Antibody Fv variants against a Bacteroidota DUF2442 domain-containing protein

Target, the DUF2442 domain-containing protein: MFTEVVKAEYVDGYRIRLWFNNQVTKVVDLRTSLKGKVFEPLKDLNFFKRFTVKYNTIEWENGADFAPEYLLSLPEA

Starting Fv: VH: QVQLVQSGAEVKKPGASVKVSCKGSGYTFTHHYMHWVRQAPGQRLEWIGEIYPLFGVTKYNQKFKGRVTLTVDISASTAYMELSSLRSEDTAVYYCAREATILGQTINGFIWGQGTLVTVSS VL: DVVMTQSPLSLPVTPGEPASISCRSSQSLLLNNVFNFLNWYLQKPGQSPQLLIYGASNRYSGVPDRFSGSGSGTDFTLKISRVEAEDVGVYYCMQVLELPYTFGQGTKVEIK

Here is the predicted structure of the unmutated complex.
Amino acid sequence: MFTEVVKAEYVDGYRIRLWFNNQVTKVVDLRTSLKGKVFEPLKDLNFFKRFTVKYNTIEWENGADFAPEYLLSLPEA
Amino acid sequence: QVQLVQSGAEVKKPGASVKVSCKGSGYTFTHHYMHWVRQAPGQRLEWIGEIYPLFGVTKYNQKFKGRVTLTVDISASTAYMELSSLRSEDTAVYYCAREATILGQTINGFIWGQGTLVTVSS
Amino acid sequence: DVVMTQSPLSLPVTPGEPASISCRSSQSLLLNNVFNFLNWYLQKPGQSPQLLIYGASNRYSGVPDRFSGSGSGTDFTLKISRVEAEDVGVYYCMQVLELPYTFGQGTKVEIK
Repeated sequence: MFTEVVKAEYVDGYRIRLWFNNQVTKVVDLRTSLKGKVFEPLKDLNFFKRFTVKYNTIEWENGADFAPEYLLSLPEA
Repeated sequence: QVQLVQSGAEVKKPGASVKVSCKGSGYTFTHHYMHWVRQAPGQRLEWIGEIYPLFGVTKYNQKFKGRVTLTVDISASTAYMELSSLRSEDTAVYYCAREATILGQTINGFIWGQGTLVTVSS
Repeated sequence: DVVMTQSPLSLPVTPGEPASISCRSSQSLLLNNVFNFLNWYLQKPGQSPQLLIYGASNRYSGVPDRFSGSGSGTDFTLKISRVEAEDVGVYYCMQVLELPYTFGQGTKVEIK
């Protein structure tokens, strides 16, 4: 069974509320997760808020995304 | 063990405001959405809104927008629902509800406080 | 708003017999073909609602296995394989897909 993000909502700061296909929900803080070239634009909060649920995870227009298993592994914000 | 303990019953006149409290214990108060739901006598349950305590971020049922305010006092682990400009049709039992958990993980369902009866009459 | 419709609204039952409650939503509650945003609650007389089923088919902690949920998309069913006296009360379905969250009218289950 593969981990999938089914729904996501922006909360505040760099925090997103996630719903997973195993029925778990959590708020994650991605502040320290924005490492690497593709994630640098996400440090701008206006761009950070512009995610969608695509390919069973959250994704931004520039192709940045996170593995669903990584997101599920994050502690509650 | 998780508990949600609400303030006692209230009687109000039309046009007044009421503020219902909900004290959460046995969990990390700031890390779970708190929801408010009401039930008028013999009627459906109605979702009022939600608040994420750590950041004070709220969303409201549009039906109540402008009359309801959700707040928290983190130091007291207490959520509040204030409803203003009360009318007789606001007579209901008001519930706070928290996201349920299984094995320390939050799931998409509610566990509920005991309810607070608010009666609005002349 | 998503409209939730339950049937029947009143369900007198004989103890030991099965019971079935239907819930229909005005739009699909299924996302990504895997996740149904549908809960079931029981409100026993004089009590607050208690969670029975989440995600259409998952029993919450402590819920007896005589309760089962099924269905997907717009049509959902709660079944009680053998009704017991403690099962009386009003059963509600609830969609948790989009705001405002909405409930069915309730199904009152009582012993006849």

The site consisted mainly of β-strands. VH faced a charged patch around target Glu9, Asp12, Arg15 and Arg17, together with Val11, Val24, Thr25, Val27 and the terminal Glu76 and Ala77. VL covered target Val5 to Lys7, and both chains reached Trp19 and Gln23. Numbering is sequential along each chain. Antibody residues are marked VH or VL, and unmarked residues belong to the target. All structures were modelled, and effects on binding were predicted from them rather than measured.

Step 1. VH Y33F and L54F were combined with VL F37R and E98D, and computed binding went far down from the starting design. No reliable pose was obtained. Originally, VH Tyr33 (CDR-H1) lay against Arg17 and VL Phe37 (CDR-L1) against Lys7 and Trp19, while the other two residues only grazed the target. An arginine beside Lys7 may have replaced aromatic packing with charge repulsion, although its effect was not isolated.

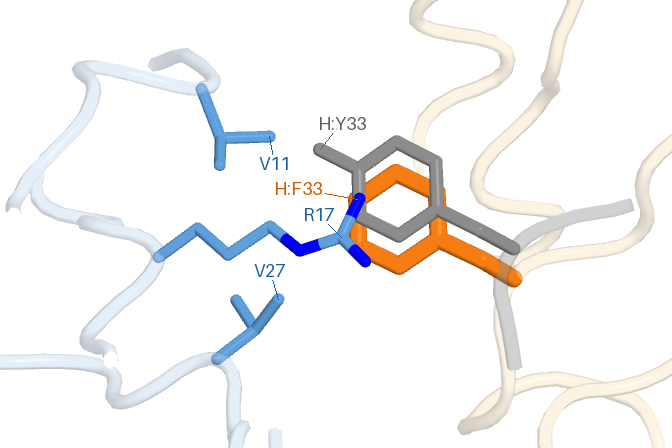
VH Y33F near target Val11, Arg17 and Val27, with the old side chain in gray, the new one in orange and target residues in blue. These views use one predicted model apiece and draw its polar contacts as dashes; the discussion ignores those that don't recur across predictions.

Step 2. VH F55V, in CDR-H2, greatly increased predicted affinity. The phenylalanine had contacted Asp12 and Arg15, whereas valine kept only Asp12. Elsewhere, VH Tyr52 gained packing with Ala77 and VL Leu31 with Lys7, while VH His31 lost its hydrogen bond to the Ala77 backbone. A smaller side chain may have let the neighbouring loops settle more closely. The mutation was carried forward.

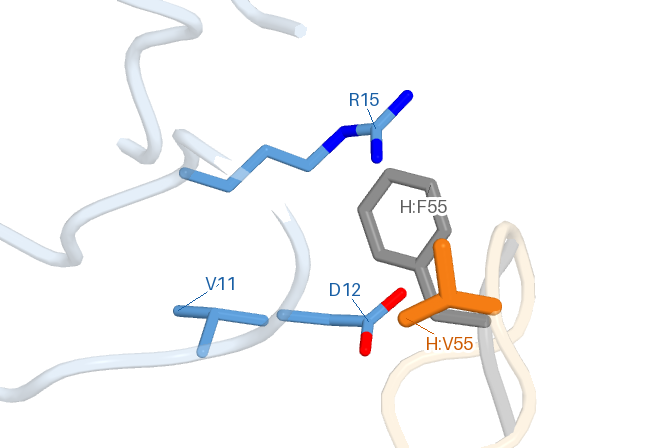
VH F55V beside target Val11, Asp12 and Arg15.

Step 3. The predicted effect of VH E99F and Q105K with VL N32G and F35I was strongly negative. The variant could not be placed with confidence. In CDR-H3, VH Glu99 had formed a salt bridge with Arg17, which phenylalanine cannot make, and VH Gln105 had touched Val24. In CDR-L1, VL Asn32 had met Val6, and VL Phe35 had covered Val6, Phe20 and Gln23. Lost charge pairing and reduced packing could both have contributed.

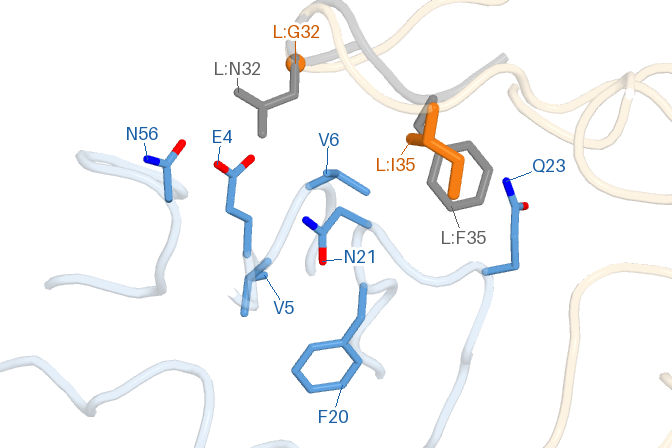
VL F35I and N32G near target Val5, Val6, Phe20, Asn21 and Gln23.

Step 4. With VH L54I and VL N58L, computed binding went down. In CDR-H2, VH Ile54 brushed Arg15 and Ala77 just as the leucine had. In CDR-L2, VL Leu58 packed against Gln23, which the asparagine had scarcely reached. These contacts did not explain the decrease, and the step 2 variant remained the best design so far.

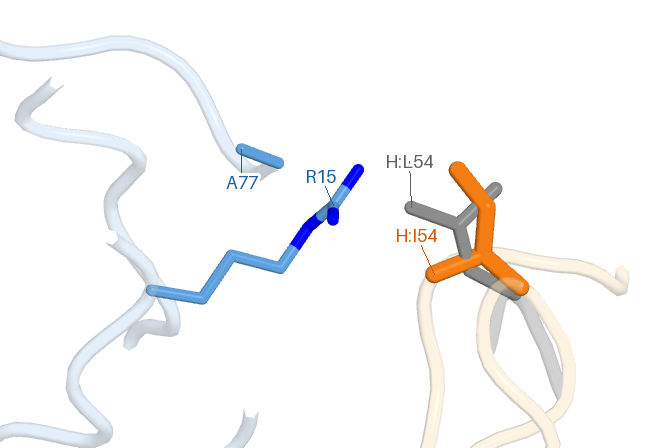
VH L54I beside target Arg15 and Ala77.

Step 5. VH Y33E, E50Q, I107H and N108Q together decreased predicted affinity sharply. The new contacts were uncertain. Both VH Tyr33 and VH Glu50 (CDR-H2) had engaged Arg17, by packing and by a salt bridge respectively. In CDR-H3, VH Ile107 had rested on Gln23 and VH Asn108 on Trp19. The set removed a ring and relocated a negative charge around Arg17, which may have disrupted the fit of its side chain.

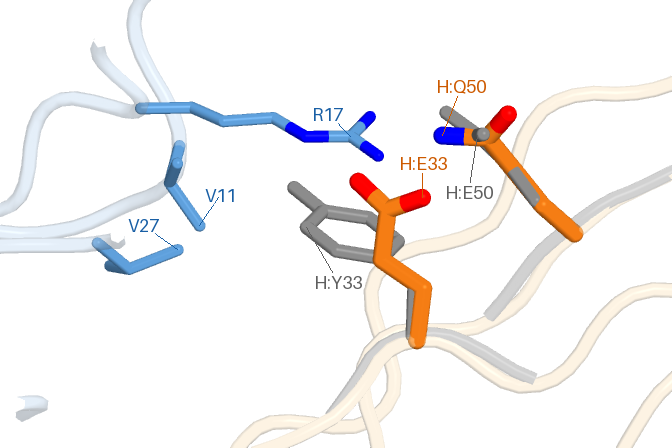
VH Y33E and E50Q, laid onto the earlier design's pose, with target Val11, Arg17 and Val27.

Step 6. VL F37Y and G55A had a large negative predicted effect. Although each added just one heavy atom, the pair gave no dependable pose. VL Phe37 had packed against Lys7 and Trp19, and VL Gly55 (CDR-L2) had lightly touched Gln23. There may have been no room or polar partner for the hydroxyl, or the methyl may have strained CDR-L2.

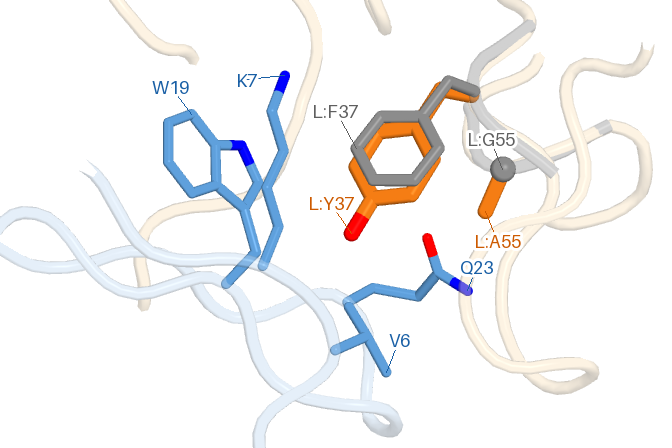
VL F37Y and G55A, laid onto the earlier design's pose, with target Val6, Lys7, Trp19 and Gln23.

Step 7. After VH Y52Q and VL N32G, computed binding went down steeply. VH Tyr52, in CDR-H2, had spanned Val11, Val27 and Ala77, but glutamine only skimmed Val11 and Ala77. VL Gly32 gave up the asparagine's packing with Val6 and made only a faint contact with Glu4. Both mutations reduced coverage of nonpolar target side chains, a plausible cause of the loss.

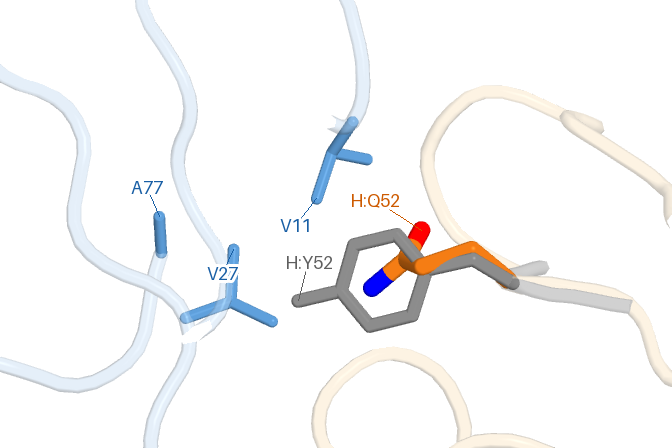
VH Y52Q beside target Val11, Val27 and Ala77.

Step 8. VH H31N, Y33K and L54W with VL L97W produced a large decrease in predicted affinity. The binding mode was unresolved. VH His31 (CDR-H1) had contacted Glu76 and Ala77, and VL Leu97 (CDR-L3) had made a backbone hydrogen bond to Lys7. Lysine in place of VH Tyr33 may have repelled Arg17, and the two tryptophans may have crowded the interface.

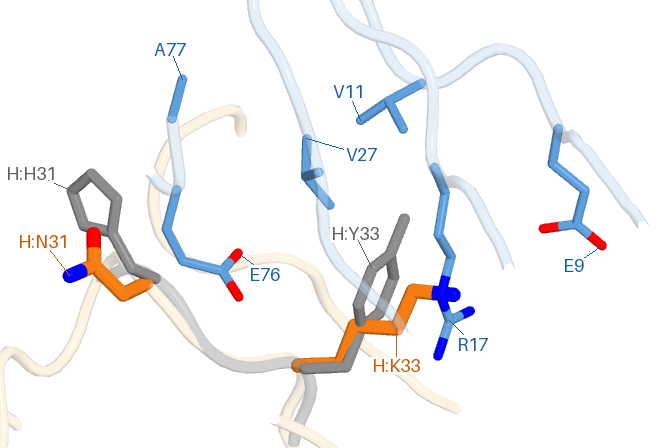
VH Y33K and H31N, laid onto the earlier design's pose, near target Glu9, Arg17, Glu76 and Ala77.

Step 9. For VH T106A with VL Y101S, the predicted effect was strongly negative. No convincing complex emerged. VH Thr106 (CDR-H3) had made a backbone-to-backbone hydrogen bond with Thr25 and another hydrogen bond to Glu76. VL Tyr101 (CDR-L3) had only grazed Arg17. Alanine retains the backbone groups but lacks the hydroxyl and the strand-favouring β-branch, and removing the tyrosine ring may have cost support within the Fv.

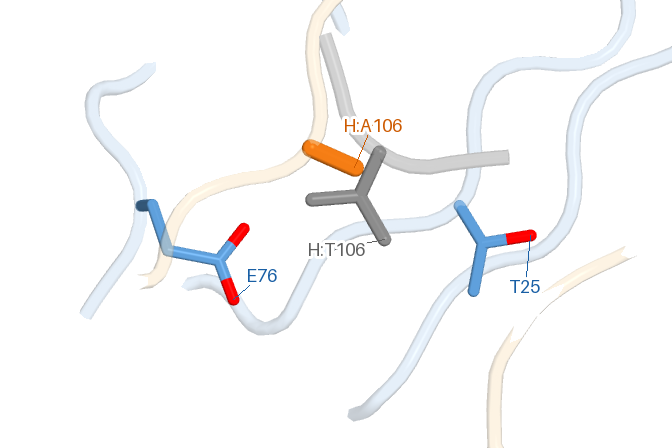
VH T106A beside target Thr25 and Glu76.

Step 10. VH V55W alone sent computed binding far down. Tryptophan lost the valine's contact with Asp12, instead lying against Arg15 and hydrogen bonding to the Ala77 backbone. The new bond did not compensate. Together with step 2, this suggested that large aromatic side chains fitted this part of CDR-H2 poorly, and valine was retained.

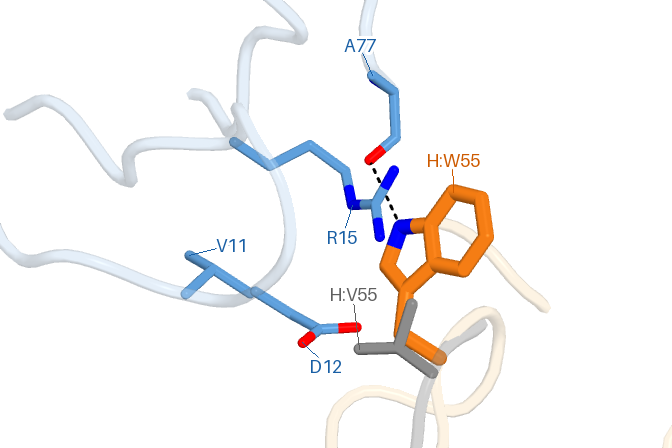
VH V55W with target Val11, Asp12, Arg15 and Ala77.

Step 11. VH Y33F, V55T and Q105E were combined with VL F35M, and predicted affinity increased. VH Phe33 kept Arg17 and added Val11 and Val27, consistent with a less polar ring suiting the two valines. VH Thr55, similar in size to valine but bearing a hydroxyl, contacted both Asp12 and Arg15. VH Glu105 stayed on Val24, and VL Met35 kept Val6 and Gln23 but lost Phe20. Elsewhere, VH Leu54 gained Arg15, VL Leu31 and VL Phe37 gained Val6, and VH Tyr52 lost Ala77. No single mutation could be credited, but the presence of VH Y33F suggested that it had not by itself caused the loss in step 1. All four were carried forward.

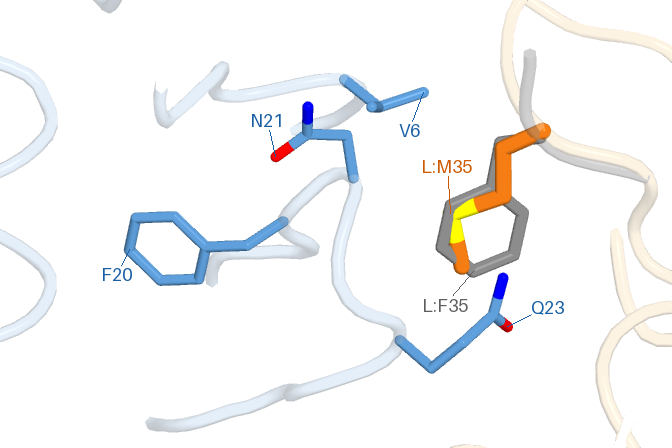
VL F35M beside target Val6, Phe20, Asn21 and Gln23.

Step 12. VH I107L with VL F37W, N58L and Y101N greatly decreased predicted affinity relative to the best design so far. VL Trp37 held Val6 and Trp19 but lost Lys7, and VL Asn101 lost the tyrosine's slight contact with Arg17. VH Leu107 remained marginal, and VH Phe33 left Val27. New packing of VL Leu58 with Gln23 and VL Val34 with Asn21 did not offset these changes. As in steps 1 and 6, replacing VL Phe37 accompanied a large loss, though always alongside other mutations.

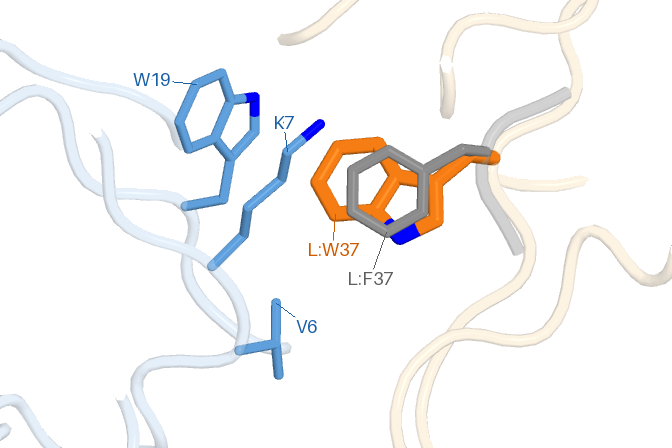
VL F37W beside target Val6, Lys7 and Trp19.

Step 13. With VH H31S and T106I, computed binding went up. VH Ile106 preserved the backbone hydrogen bond with Thr25 and packed against Glu76 instead of hydrogen bonding to it. VH Ser31 only brushed Glu76, giving up the histidine's packing with Glu76 and Ala77. Meanwhile, VH Leu54 gained Ala77 and VH Phe33 lost Val27. Read with step 9, this suggested that a β-branched shape mattered more than a hydroxyl at VH 106, although neither step isolated that position. Both mutations were kept.

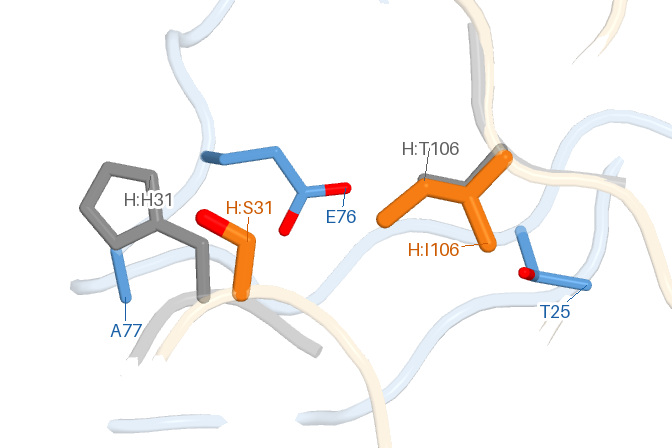
VH T106I and H31S with target Thr25, Glu76 and Ala77.

Step 14. VL M35S left predicted affinity essentially unchanged. Serine retained Val6 but lost Gln23, and VL Leu31 also lost its contact with Val6. A large hydrophobic side chain therefore seemed unnecessary at this CDR-L1 position. The best design so far kept its methionine.

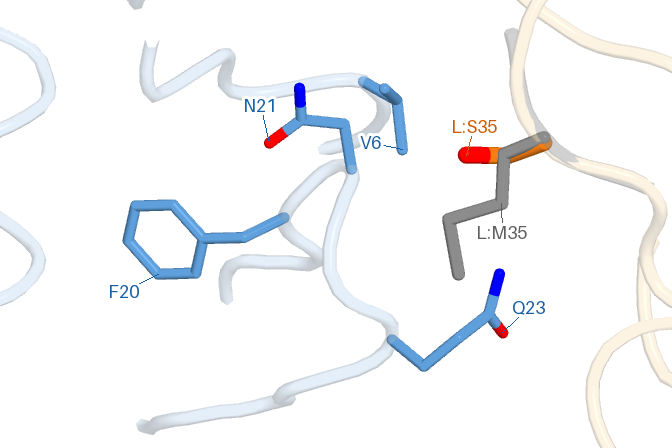
VL M35S beside target Val6, Phe20, Asn21 and Gln23.

Step 15. The predicted effect of VH Y52F and E99D was negative. VH Phe52 still lay against Val11 and Val27, and VH Asp99 still formed the salt bridge with Arg17, so the contacts offered no explanation. The shorter acid may have paired less well, or the tyrosine hydroxyl may have had a subtler role. Neither mutation was retained.

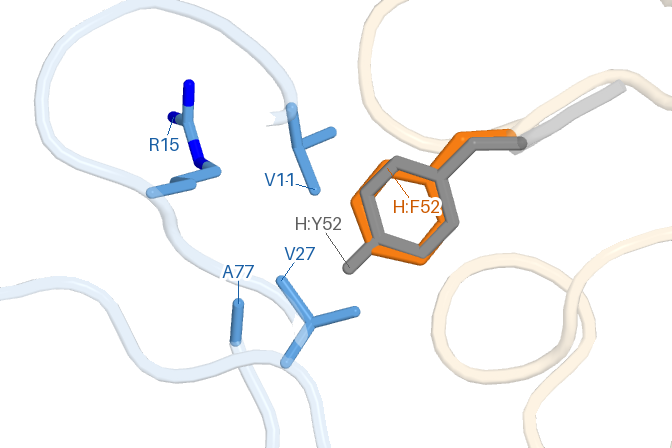
VH Y52F with target Val11, Arg15, Val27 and Ala77.

Step 16. When VH F33Y, T55F and N108M were joined by VL L31I, computed binding went down markedly. No pose could be assigned reliably. Previously, VH Phe33 had contacted Arg17, VH Thr55 had met Asp12 and Arg15, VH Asn108 had rested on Trp19, and VL Leu31 (CDR-L1) had covered Val6 and Lys7. A penalty for restoring a ring at VH 55 would agree with steps 2 and 10, but the other mutations may have contributed.

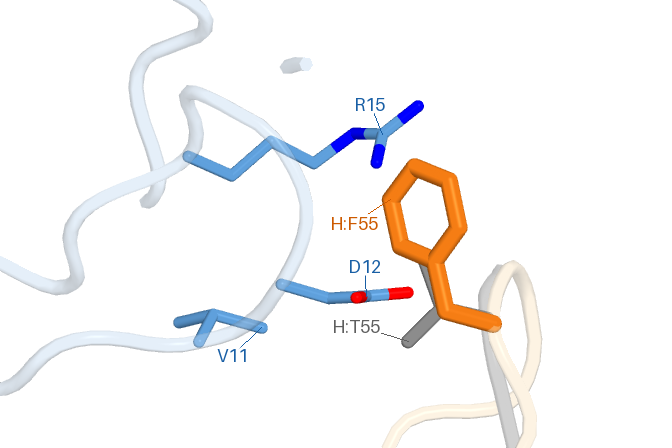
VH T55F, laid onto the earlier design's pose, with target Val11, Asp12 and Arg15.

Step 17. VH Y52W, E99Y and N108L with VL L97D decreased predicted affinity by a wide margin. The placement of the Fv was again uncertain. The set enlarged the ring facing Val11 and Val27, removed an acidic partner of Arg17 and replaced the amide against Trp19. It also introduced a charge at the residue whose backbone had bonded to Lys7. As in step 3, loss of the VH Glu99 salt bridge was one plausible cause among several.

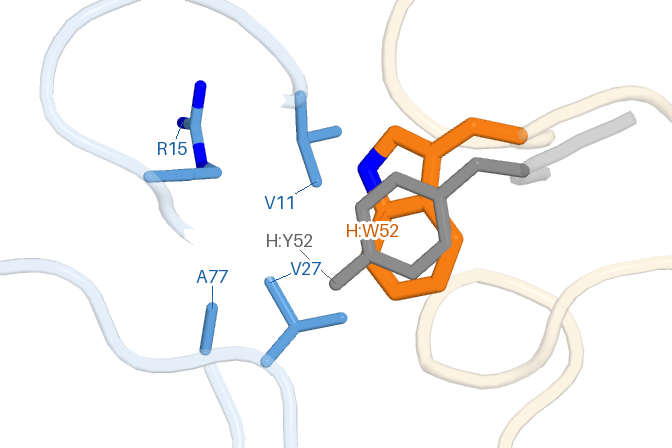
VH Y52W, laid onto the earlier design's pose, with target Val11, Arg15, Val27 and Ala77.

The best design overall was that of step 13, which differed from the start by VH H31S, Y33F, F55T, Q105E and T106I and by VL F35M. Its interface was modelled with confidence, and its predicted affinity was far above that of the starting Fv.

Final Fv: VH: QVQLVQSGAEVKKPGASVKVSCKGSGYTFTSHFMHWVRQAPGQRLEWIGEIYPLTGVTKYNQKFKGRVTLTVDISASTAYMELSSLRSEDTAVYYCAREATILGEIINGFIWGQGTLVTVSS VL: DVVMTQSPLSLPVTPGEPASISCRSSQSLLLNNVMNFLNWYLQKPGQSPQLLIYGASNRYSGVPDRFSGSGSGTDFTLKISRVEAEDVGVYYCMQVLELPYTFGQGTKVEIK

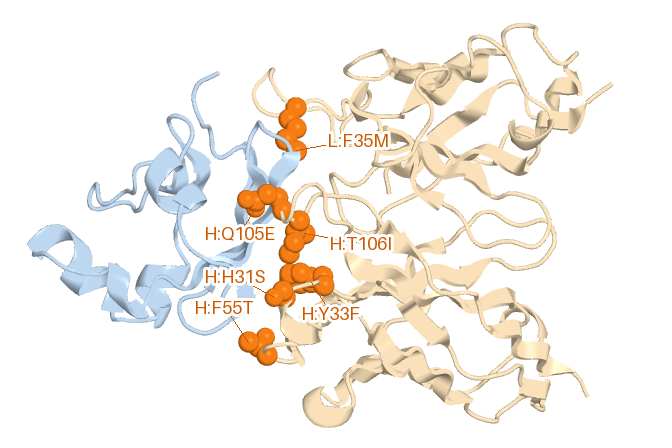
The whole final complex, with the target in pale blue, the Fv in pale orange and side chains that differ from the start as orange spheres.

Against this target, the predictions favoured surrounding Arg17 with two glutamates, VH Glu50 and VH Glu99, and an aromatic ring at VH 33. Nearby, VH Lys59 paired with Glu9 and VH Tyr52 covered Val11 and Val27. The clearest preference, supported by single mutations, was for a compact residue at VH 55 beside Asp12: valine, or threonine as part of a combination, rather than phenylalanine or tryptophan. The favoured designs also kept a β-branched VH 106 bonded through its backbone to Thr25, VH Asn108 on Trp19, VL Phe37 against Lys7 and Trp19, and the backbone bond from VL Leu97 to Lys7. Serine was tolerated at VH 31 and VL 35. Mostly on the evidence of combined mutations, the predictions argued against removing the acids around Arg17, placing a charge at VH 33, or replacing VH Tyr52 or VL Phe37, even with another aromatic residue.